Nanobody variants against chemosensory protein 12

The target was chemosensory protein 12 from Cimicomorpha: MVWLLLCFLLFAAGRAEDMTQEDMEFYTRVFEEVDPDFILDNERILTSYLKCFYSEIECNAHAEVVKKSIPNVLATVCGRCSDKQKGIFKYSLNKFIPAHPKDWERILSIYDPTGEAWPKVKEFIES

The starting binder was a 124-residue nanobody (VHH): QVQLVESGGGLVQPGGSLRLSCVASGFTLLEFLNADHGWFRQAPGKEREGLSLIEGLPASSTSYSDSVKGRFTISRDNAKNTVYLQMNSLKPEDTAVYYCVAILRTDPGRYEYWGQGTQVTVSS

Backbone model:
């Protein structure tokens, strides 16, 4: 499951790359170990992730994976996520959006420019 | 509990090479990626000397002291929470105990972790 989701996220970002064994081990850890509150509760780290999403700075390796997944996760409402990942998505947005509403508007302007994804995402996170 | 454990030290002839490893056990992936990681050394009777740093912010920026620039290379393996120091063209003056360090700055804390050290001896 983790390997299938990893491969899907890379294809969903529109790029296929040769992956080393180290890359596959890293992406496995990304999907198994990440605690969203480490980012959401640390303004220095959250700001770095946001600047990466805005293409203002170079992303760290984890932030790059997240950035590449944003279009598909929004368009499908985490449709290819596991149940655990859907829970993290819902939790993270319900914490992020009230605390950083202008940043959320900016993320939507970049990654949902037609506005087609947000109503469905909003319905999901409010359910 | 975070622990840094160095390995790869030993005896080597001048001109030789060694690769030191530092495993940062107890770090999560995000802590490892967002910490600064570095190497220091201390020879008997001398003060501790900073050698190299790889930063978490901005991502993966590296720096080196003049004494090792061009001979030593810092790197990391994000999958294994491991930092490396590749040491080439070793000289007797490089004989020391080598320590890895990790510095994690979070709101509101600053956490500094040191390894126990590994001996490197360069002798003819």

The site combined a largely helical surface, carrying the target's hydrophobic Phe38, Ile39, Ile45 and Tyr49, with the polar stretch Asp41 to Arg44 and a loop from Ile57 to Asn60 leading toward His62. In the starting design, the binder's CDR1 loop lay against target Phe38 and its neighbors, CDR2 reached target Asn60, and CDR3 sat along the polar stretch.

All structures and outcomes described here were computed, by predicting each complex and assessing its interface, and none was measured. Residues are numbered sequentially along each chain, without an antibody numbering scheme. Every edit was made in the binder, and each variant was built on and compared with the running best.

Variant 1. L29F/L30K/E31A had far lower predicted affinity than the starting design, which remained the running best. In CDR1, Leu29 had rested on target Phe26, Arg29 and Val30, Leu30 on target Phe38, Ile39 and His62, and Glu31 on target Phe38. The edited nanobody could not be placed reliably. Putting a charged lysine against hydrophobic side chains was a plausible cause, but the three edits could not be separated.

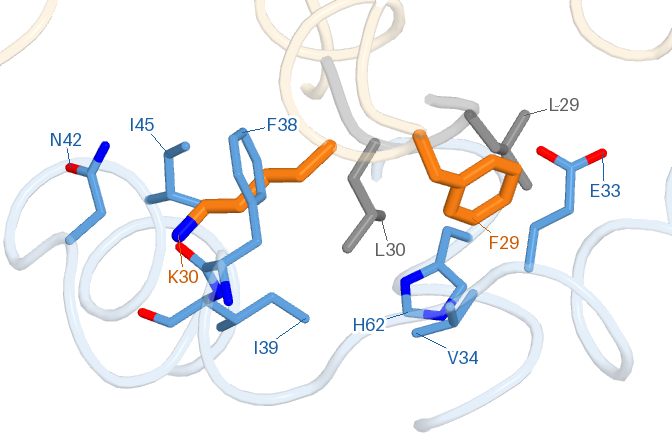
L30K and L29F are laid onto the earlier design's pose, with old side chains in gray, new ones in orange, and target residues including Phe38, Ile39 and His62 in blue. The close-ups each come from a single predicted structure, whose polar contacts are dashed; the text goes by what most predictions agree on, which may be fewer bonds.

Variant 2. R105D was favored by the calculation and became the running best. Arg105 in CDR3 had made a backbone hydrogen bond to target Arg44 while holding its own positive charge close to that residue. Aspartate kept the bond and packed against the target arginine, so the gain probably came from exchanging repulsion for a complementary charge. Elsewhere, binder Asn34 gained a hydrogen bond to target Tyr49, and binder Leu57 settled against target Tyr49 and Cys59.

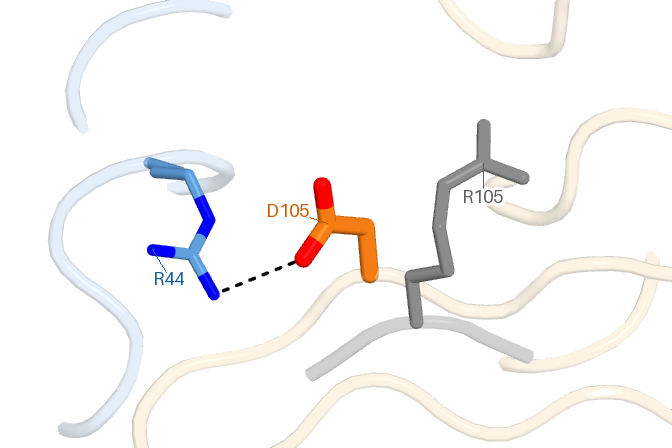
R105D is shown with target Arg44.

Variant 3. N34L was expected to give a weaker binder and was not kept. Asn34 in CDR1 had touched target Phe38 and Ile45 while hydrogen bonding to target Tyr49 and Asn60. Leucine preserved the packing but could not supply those bonds. The nanobody also shifted, moving its Leu30 off target Ile39 and His62 and onto target Val30 and Phe31. A small polar side chain seemed to suit this boundary between hydrophobic and polar surface better.

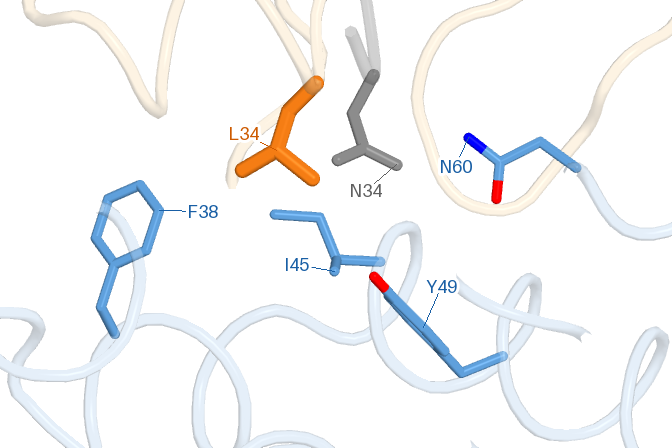
N34L is shown with target Phe38, Ile45, Tyr49 and Asn60.

Variant 4. With L30Q, predicted affinity was much lower. Leu30 in CDR1 had nestled among target Val34, Phe38, Ile39 and His62, and with glutamine no dependable binding arrangement emerged. Glutamine is of broadly similar size, but its amide needs hydrogen-bond partners that such a greasy patch would poorly provide. This single edit suggested that the leucine served as a hydrophobic anchor.

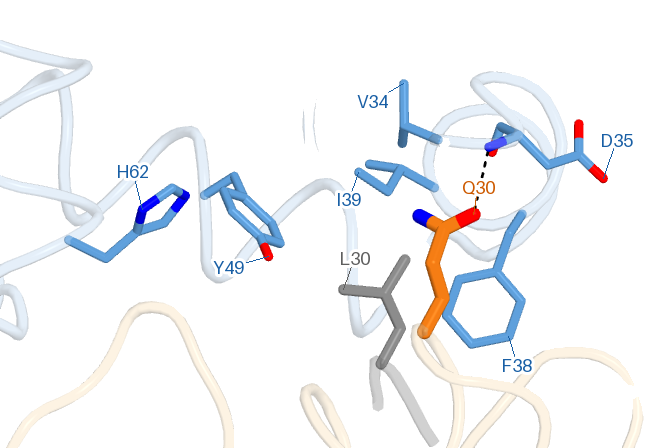
L30Q appears among target Val34, Phe38, Ile39 and His62.

Variant 5. D105K was strongly disfavored by the calculation. Binder Asp105 had lain against target Arg44, and the lysine variant had no trustworthy pose. Restoring a positive charge beside the arginine probably brought back repulsion. Charge was unlikely to be the whole explanation, however, since the starting design had held a pose with arginine at this position.

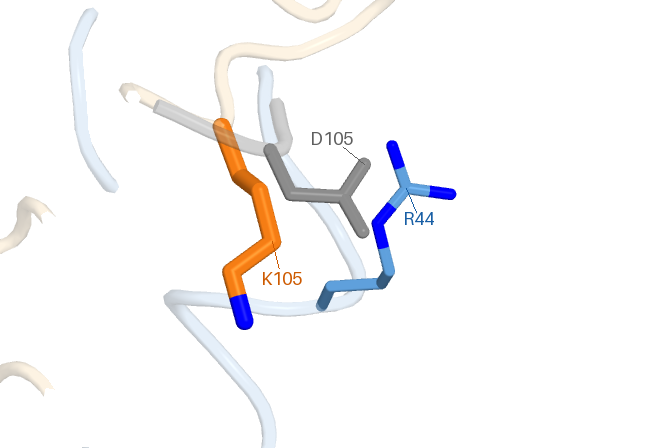
D105K is overlaid on the earlier design's pose beside target Arg44.

Variant 6. D105T lowered predicted affinity, so aspartate stayed. Threonine still packed against target Arg44 but lacked the negative charge and lost the backbone hydrogen bond. In CDR2, Leu57 left target Tyr49 and Cys59, and Pro58 left target Ile57, although framework Asn78 gained a backbone hydrogen bond to target Arg29. Together with the arginine and lysine results, this implied that an opposite charge offered more than a merely neutral side chain.

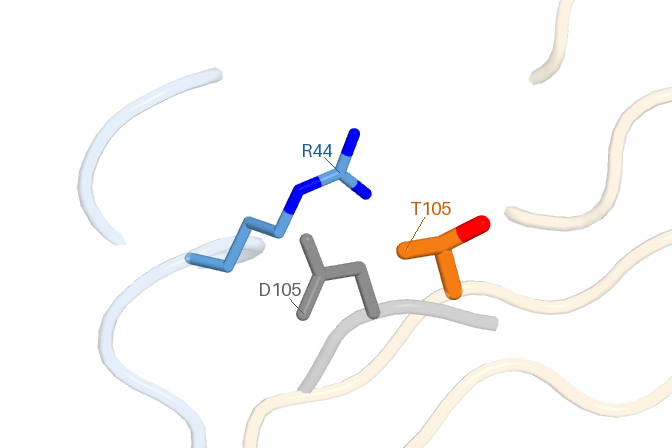
D105T is shown next to target Arg44.

Variant 7. P58A/A59L/D105Y was expected to be a far weaker binder. In CDR2, Pro58 had contacted target Ile57, while Ala59 had lain against target Glu58 and Asn60 and shared a backbone-to-backbone hydrogen bond with that glutamate. The variant's position on the target was uncertain. Loosening and enlarging this part of CDR2 may have hurt, as may removing the negative charge beside target Arg44.

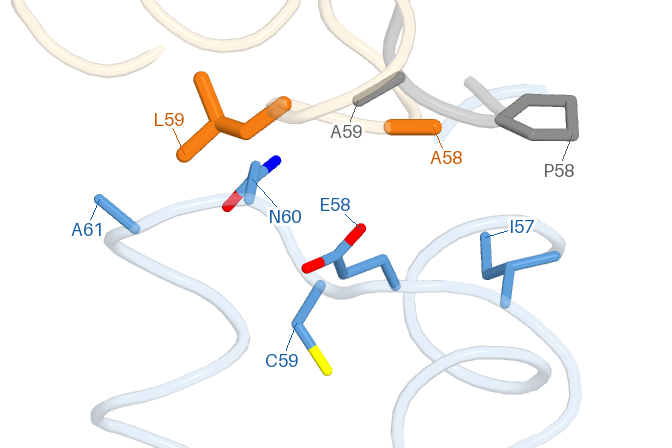
A59L and P58A are shown along target residues Ile57 to Ala61.

Variant 8. For D107Y, predicted affinity was far lower. Asp107 in CDR3 had packed against target Asn42 and made a backbone hydrogen bond to it, whereas the tyrosine variant yielded no reliable complex. A short polar side chain probably fitted this stretch of the target more easily than a bulky aromatic ring.

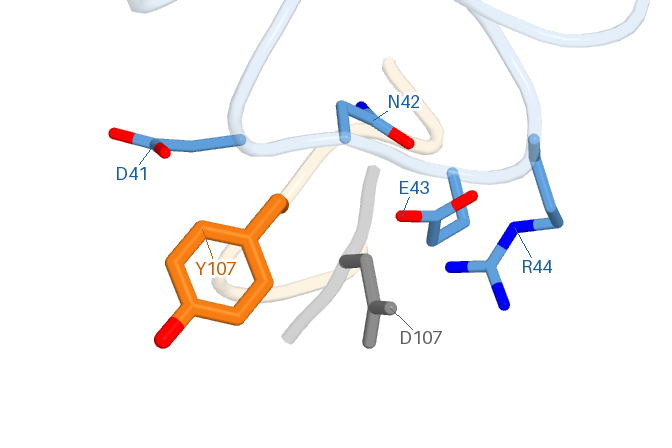
D107Y is laid onto the earlier design's pose near target Asp41, Asn42, Glu43 and Arg44.

Variant 9. The calculation heavily disfavored L29M/L57E/P58H. Binder Leu29 had no consistent partner in the running best, but Leu57 in CDR2 had spread across target Ser48, Tyr49, Ile57, Cys59 and Asn60, with binder Pro58 alongside on target Ile57. The new contacts could not be assigned with confidence. Burying a glutamate where leucine had packed could have been costly, though no variant tested that edit alone.

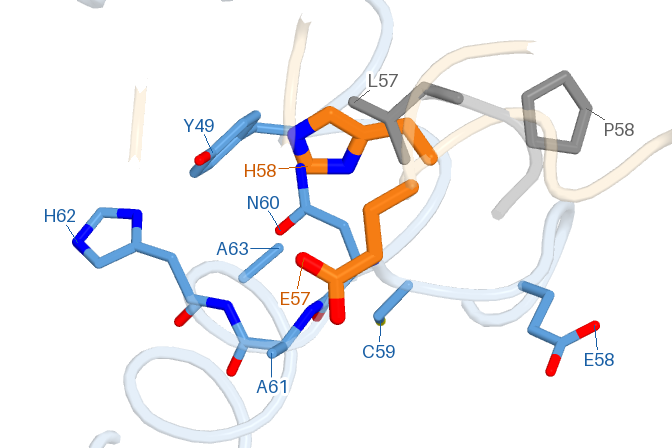
L57E and P58H are overlaid on the earlier design's pose with target Tyr49 and Glu58 to Ala63.

Variant 10. L30N/N34Y/D105S had much lower predicted affinity. It made binder position 30 polar against target Phe38 and Ile39, put a large ring where binder Asn34 had bonded to target Tyr49 and Asn60, and removed the charge facing target Arg44. No convincing pose resulted. Other single edits at each of these positions had been disfavored, so all three may have contributed.

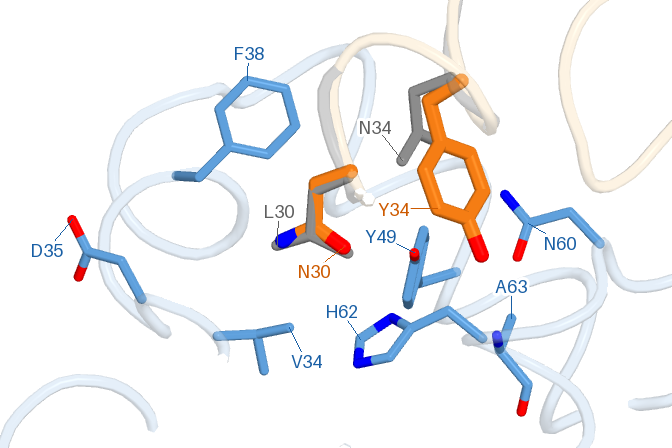
N34Y and L30N are laid onto the earlier design's pose near target Phe38, Tyr49, Asn60 and His62.

Variant 11. A59P/D105G/R110D was expected to bind much more weakly. Binder Ala59 had bonded to the backbone of target Glu58, binder Asp105 had faced target Arg44, and Arg110 in CDR3 had made no lasting contact. The prediction did not settle on a complex. Proline cannot donate a backbone hydrogen bond, and glycine both removed a charge and added flexibility, but the responsible edit could not be identified.

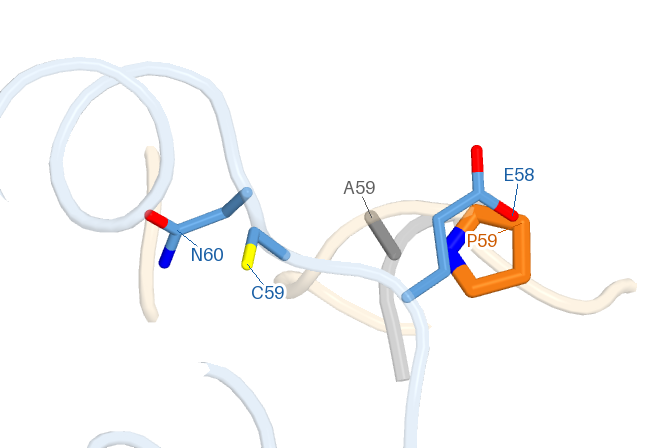
A59P is overlaid on the earlier design's pose beside target Glu58, Cys59 and Asn60.

Variant 12. L30W/L57H/D107N was sharply disfavored by the calculation. It altered all three binder loops, at Leu30 on the patch around target Phe38, Leu57 near target Tyr49, and Asp107 on target Asn42, and left the binding geometry unresolved. Tryptophan may have been too large despite being hydrophobic, although the more polar histidine or the lost negative charge could also have mattered.

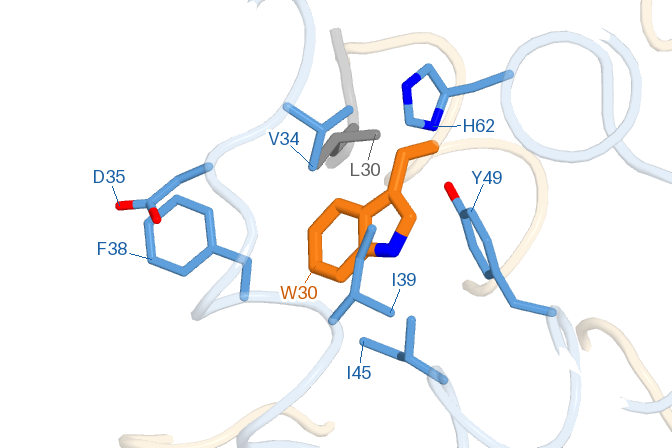
L30W is shown with target residues including Phe38, Ile39, Ile45 and His62.

Variant 13. Predicted affinity fell steeply with L29I/D107S/G109R. Of the binder residues replaced, only Asp107 had held a steady contact, with target Asn42, and the variant could not be positioned with confidence. Losing that aspartate was one possible cause. Changes in loop shape from the branched isoleucine in CDR1 or the loss of glycine in CDR3 were others.

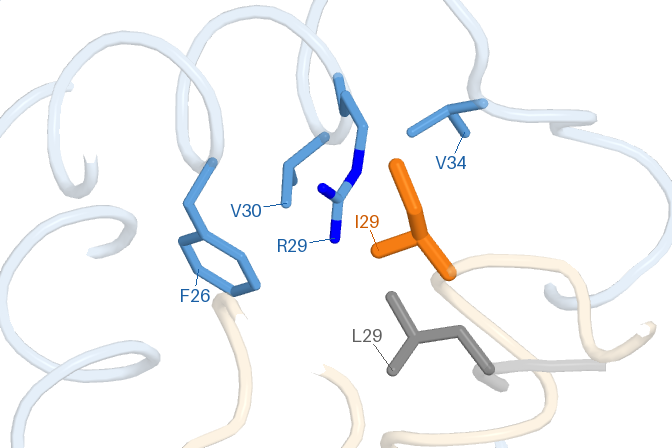
L29I appears with target Phe26, Arg29, Val30 and Val34.

Variant 14. L29G was expected to give a far weaker binder, leaving variant 2 as the running best. Leu29 in CDR1 had no persistent target contact there, yet removing its side chain left no credible pose. The contacts did not explain this result. The leucine may have helped shape the loop that presented its neighbor Leu30 to the target.

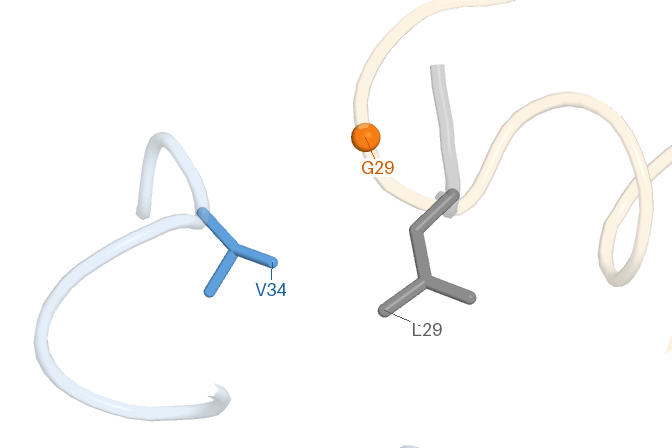
L29G is laid onto the earlier design's pose near target Val34.

Variant 15. A59P/T106L/P108Q had far higher predicted affinity and became the running best, with R105D retained. In CDR3, Thr106 had touched only target Asn42, whereas leucine also reached target Phe38. Binder Gln108 just brushed target Asn42, where proline had made no steady contact. Binder Pro59 only grazed target Glu58, giving up alanine's backbone bond. Binder Leu57 moved from target Ser48 onto Arg44 and Ile45, binder Pro58 met target Glu58, and binder Asn34 lost its hydrogen bonds to target Tyr49 and Asn60. Added hydrophobic packing plausibly outweighed the lost bonds, but the gain belonged to the three edits together.

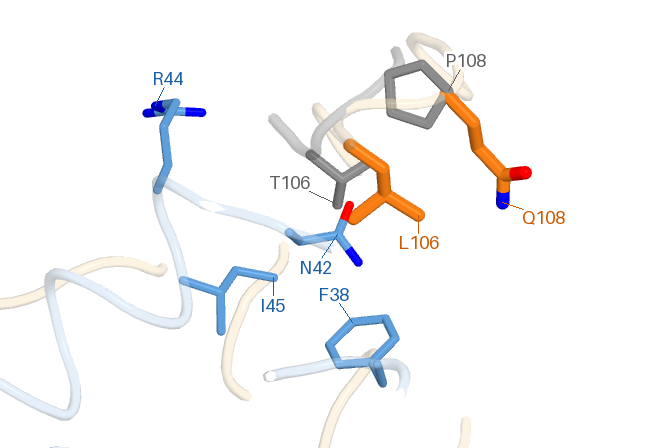
T106L and P108Q are shown with target Phe38, Asn42, Arg44 and Ile45.

Variant 16. N34F was disfavored by the calculation and was not carried forward. Phenylalanine kept this CDR1 position against target Phe38 and Ile45 and added target Tyr49. Binder Pro58 moved from target Glu58 to Ile57, and binder Asp105 regained a backbone hydrogen bond to target Arg44. These contacts did not account for the decline. Because the asparagine had already lost its hydrogen bonds to the target, its advantage over both leucine and phenylalanine may have owed something to its smaller size or polarity.

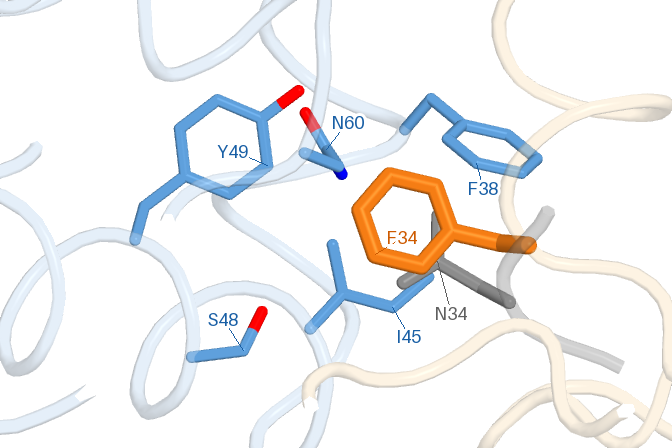
N34F is shown among target Phe38, Ile45, Ser48, Tyr49 and Asn60.

Variant 17. L30I/L57G/D107L was expected to be a much weaker binder, and the running best stood. Binder Ile30 kept leucine's contacts with target Phe38, Ile39 and His62 and added Val34. Binder Gly57, however, lost the packing on target Arg44 and Ile45 and scarcely reached Asn60. Binder Leu107 only skimmed target Asp41 and Asn42, without aspartate's hydrogen bonds to Asn42 and the Glu43 backbone. Binder Leu106 also left target Asn42, and gains elsewhere, including a bond from binder Asn34 to target Tyr49, did not compensate. The contacts pointed toward positions 57 and 107, without establishing that isoleucine was harmless at 30.

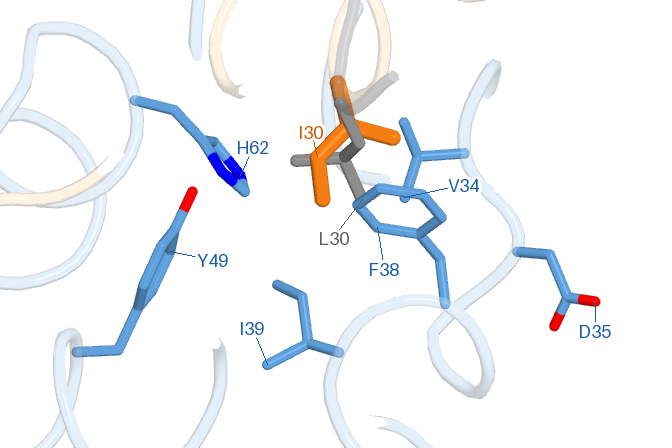
L30I appears with target residues including Val34, Phe38, Ile39 and His62.

The best design overall was variant 15, which differed from the start by A59P/R105D/T106L/P108Q and had far higher predicted affinity, with a confidently modelled interface. Its sequence was: QVQLVESGGGLVQPGGSLRLSCVASGFTLLEFLNADHGWFRQAPGKEREGLSLIEGLPPSSTSYSDSVKGRFTISRDNAKNTVYLQMNSLKPEDTAVYYCVAILDLDQGRYEYWGQGTQVTVSS

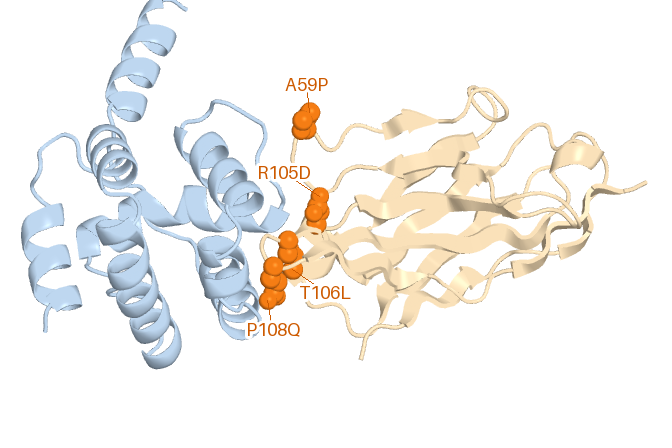
The whole final complex is shown with the target in pale blue, the binder in pale orange, and side chains that differ from the start as orange spheres.

The predictions favored a binder that covered the hydrophobic surface around target Phe38 with medium-sized aliphatic side chains. In the best design, binder Leu30 lay on target Phe38, Ile39 and His62, binder Leu106 on target Phe38 and Asn42, and binder Leu57 on target Arg44 and Ile45. The evidence was most direct for position 30, since 57 and 106 were changed only alongside other edits. Binder Pro59 and Gln108 accompanied Leu106, and their separate value remained unknown.

Along the polar stretch, the predictions favored short acidic side chains: binder Asp105 formed a salt bridge with target Arg44, and binder Asp107 hydrogen bonded to target Asn42 and the Glu43 backbone. In CDR1 they also favored keeping the compact Asn34 and, despite its sparse contacts, Leu29. The binder choices they argued against were a polar residue at 30, a positive or neutral one at 105, bulky replacements at 34 or 107, glycine at 29 and, more tentatively, giving up the leucine at 57.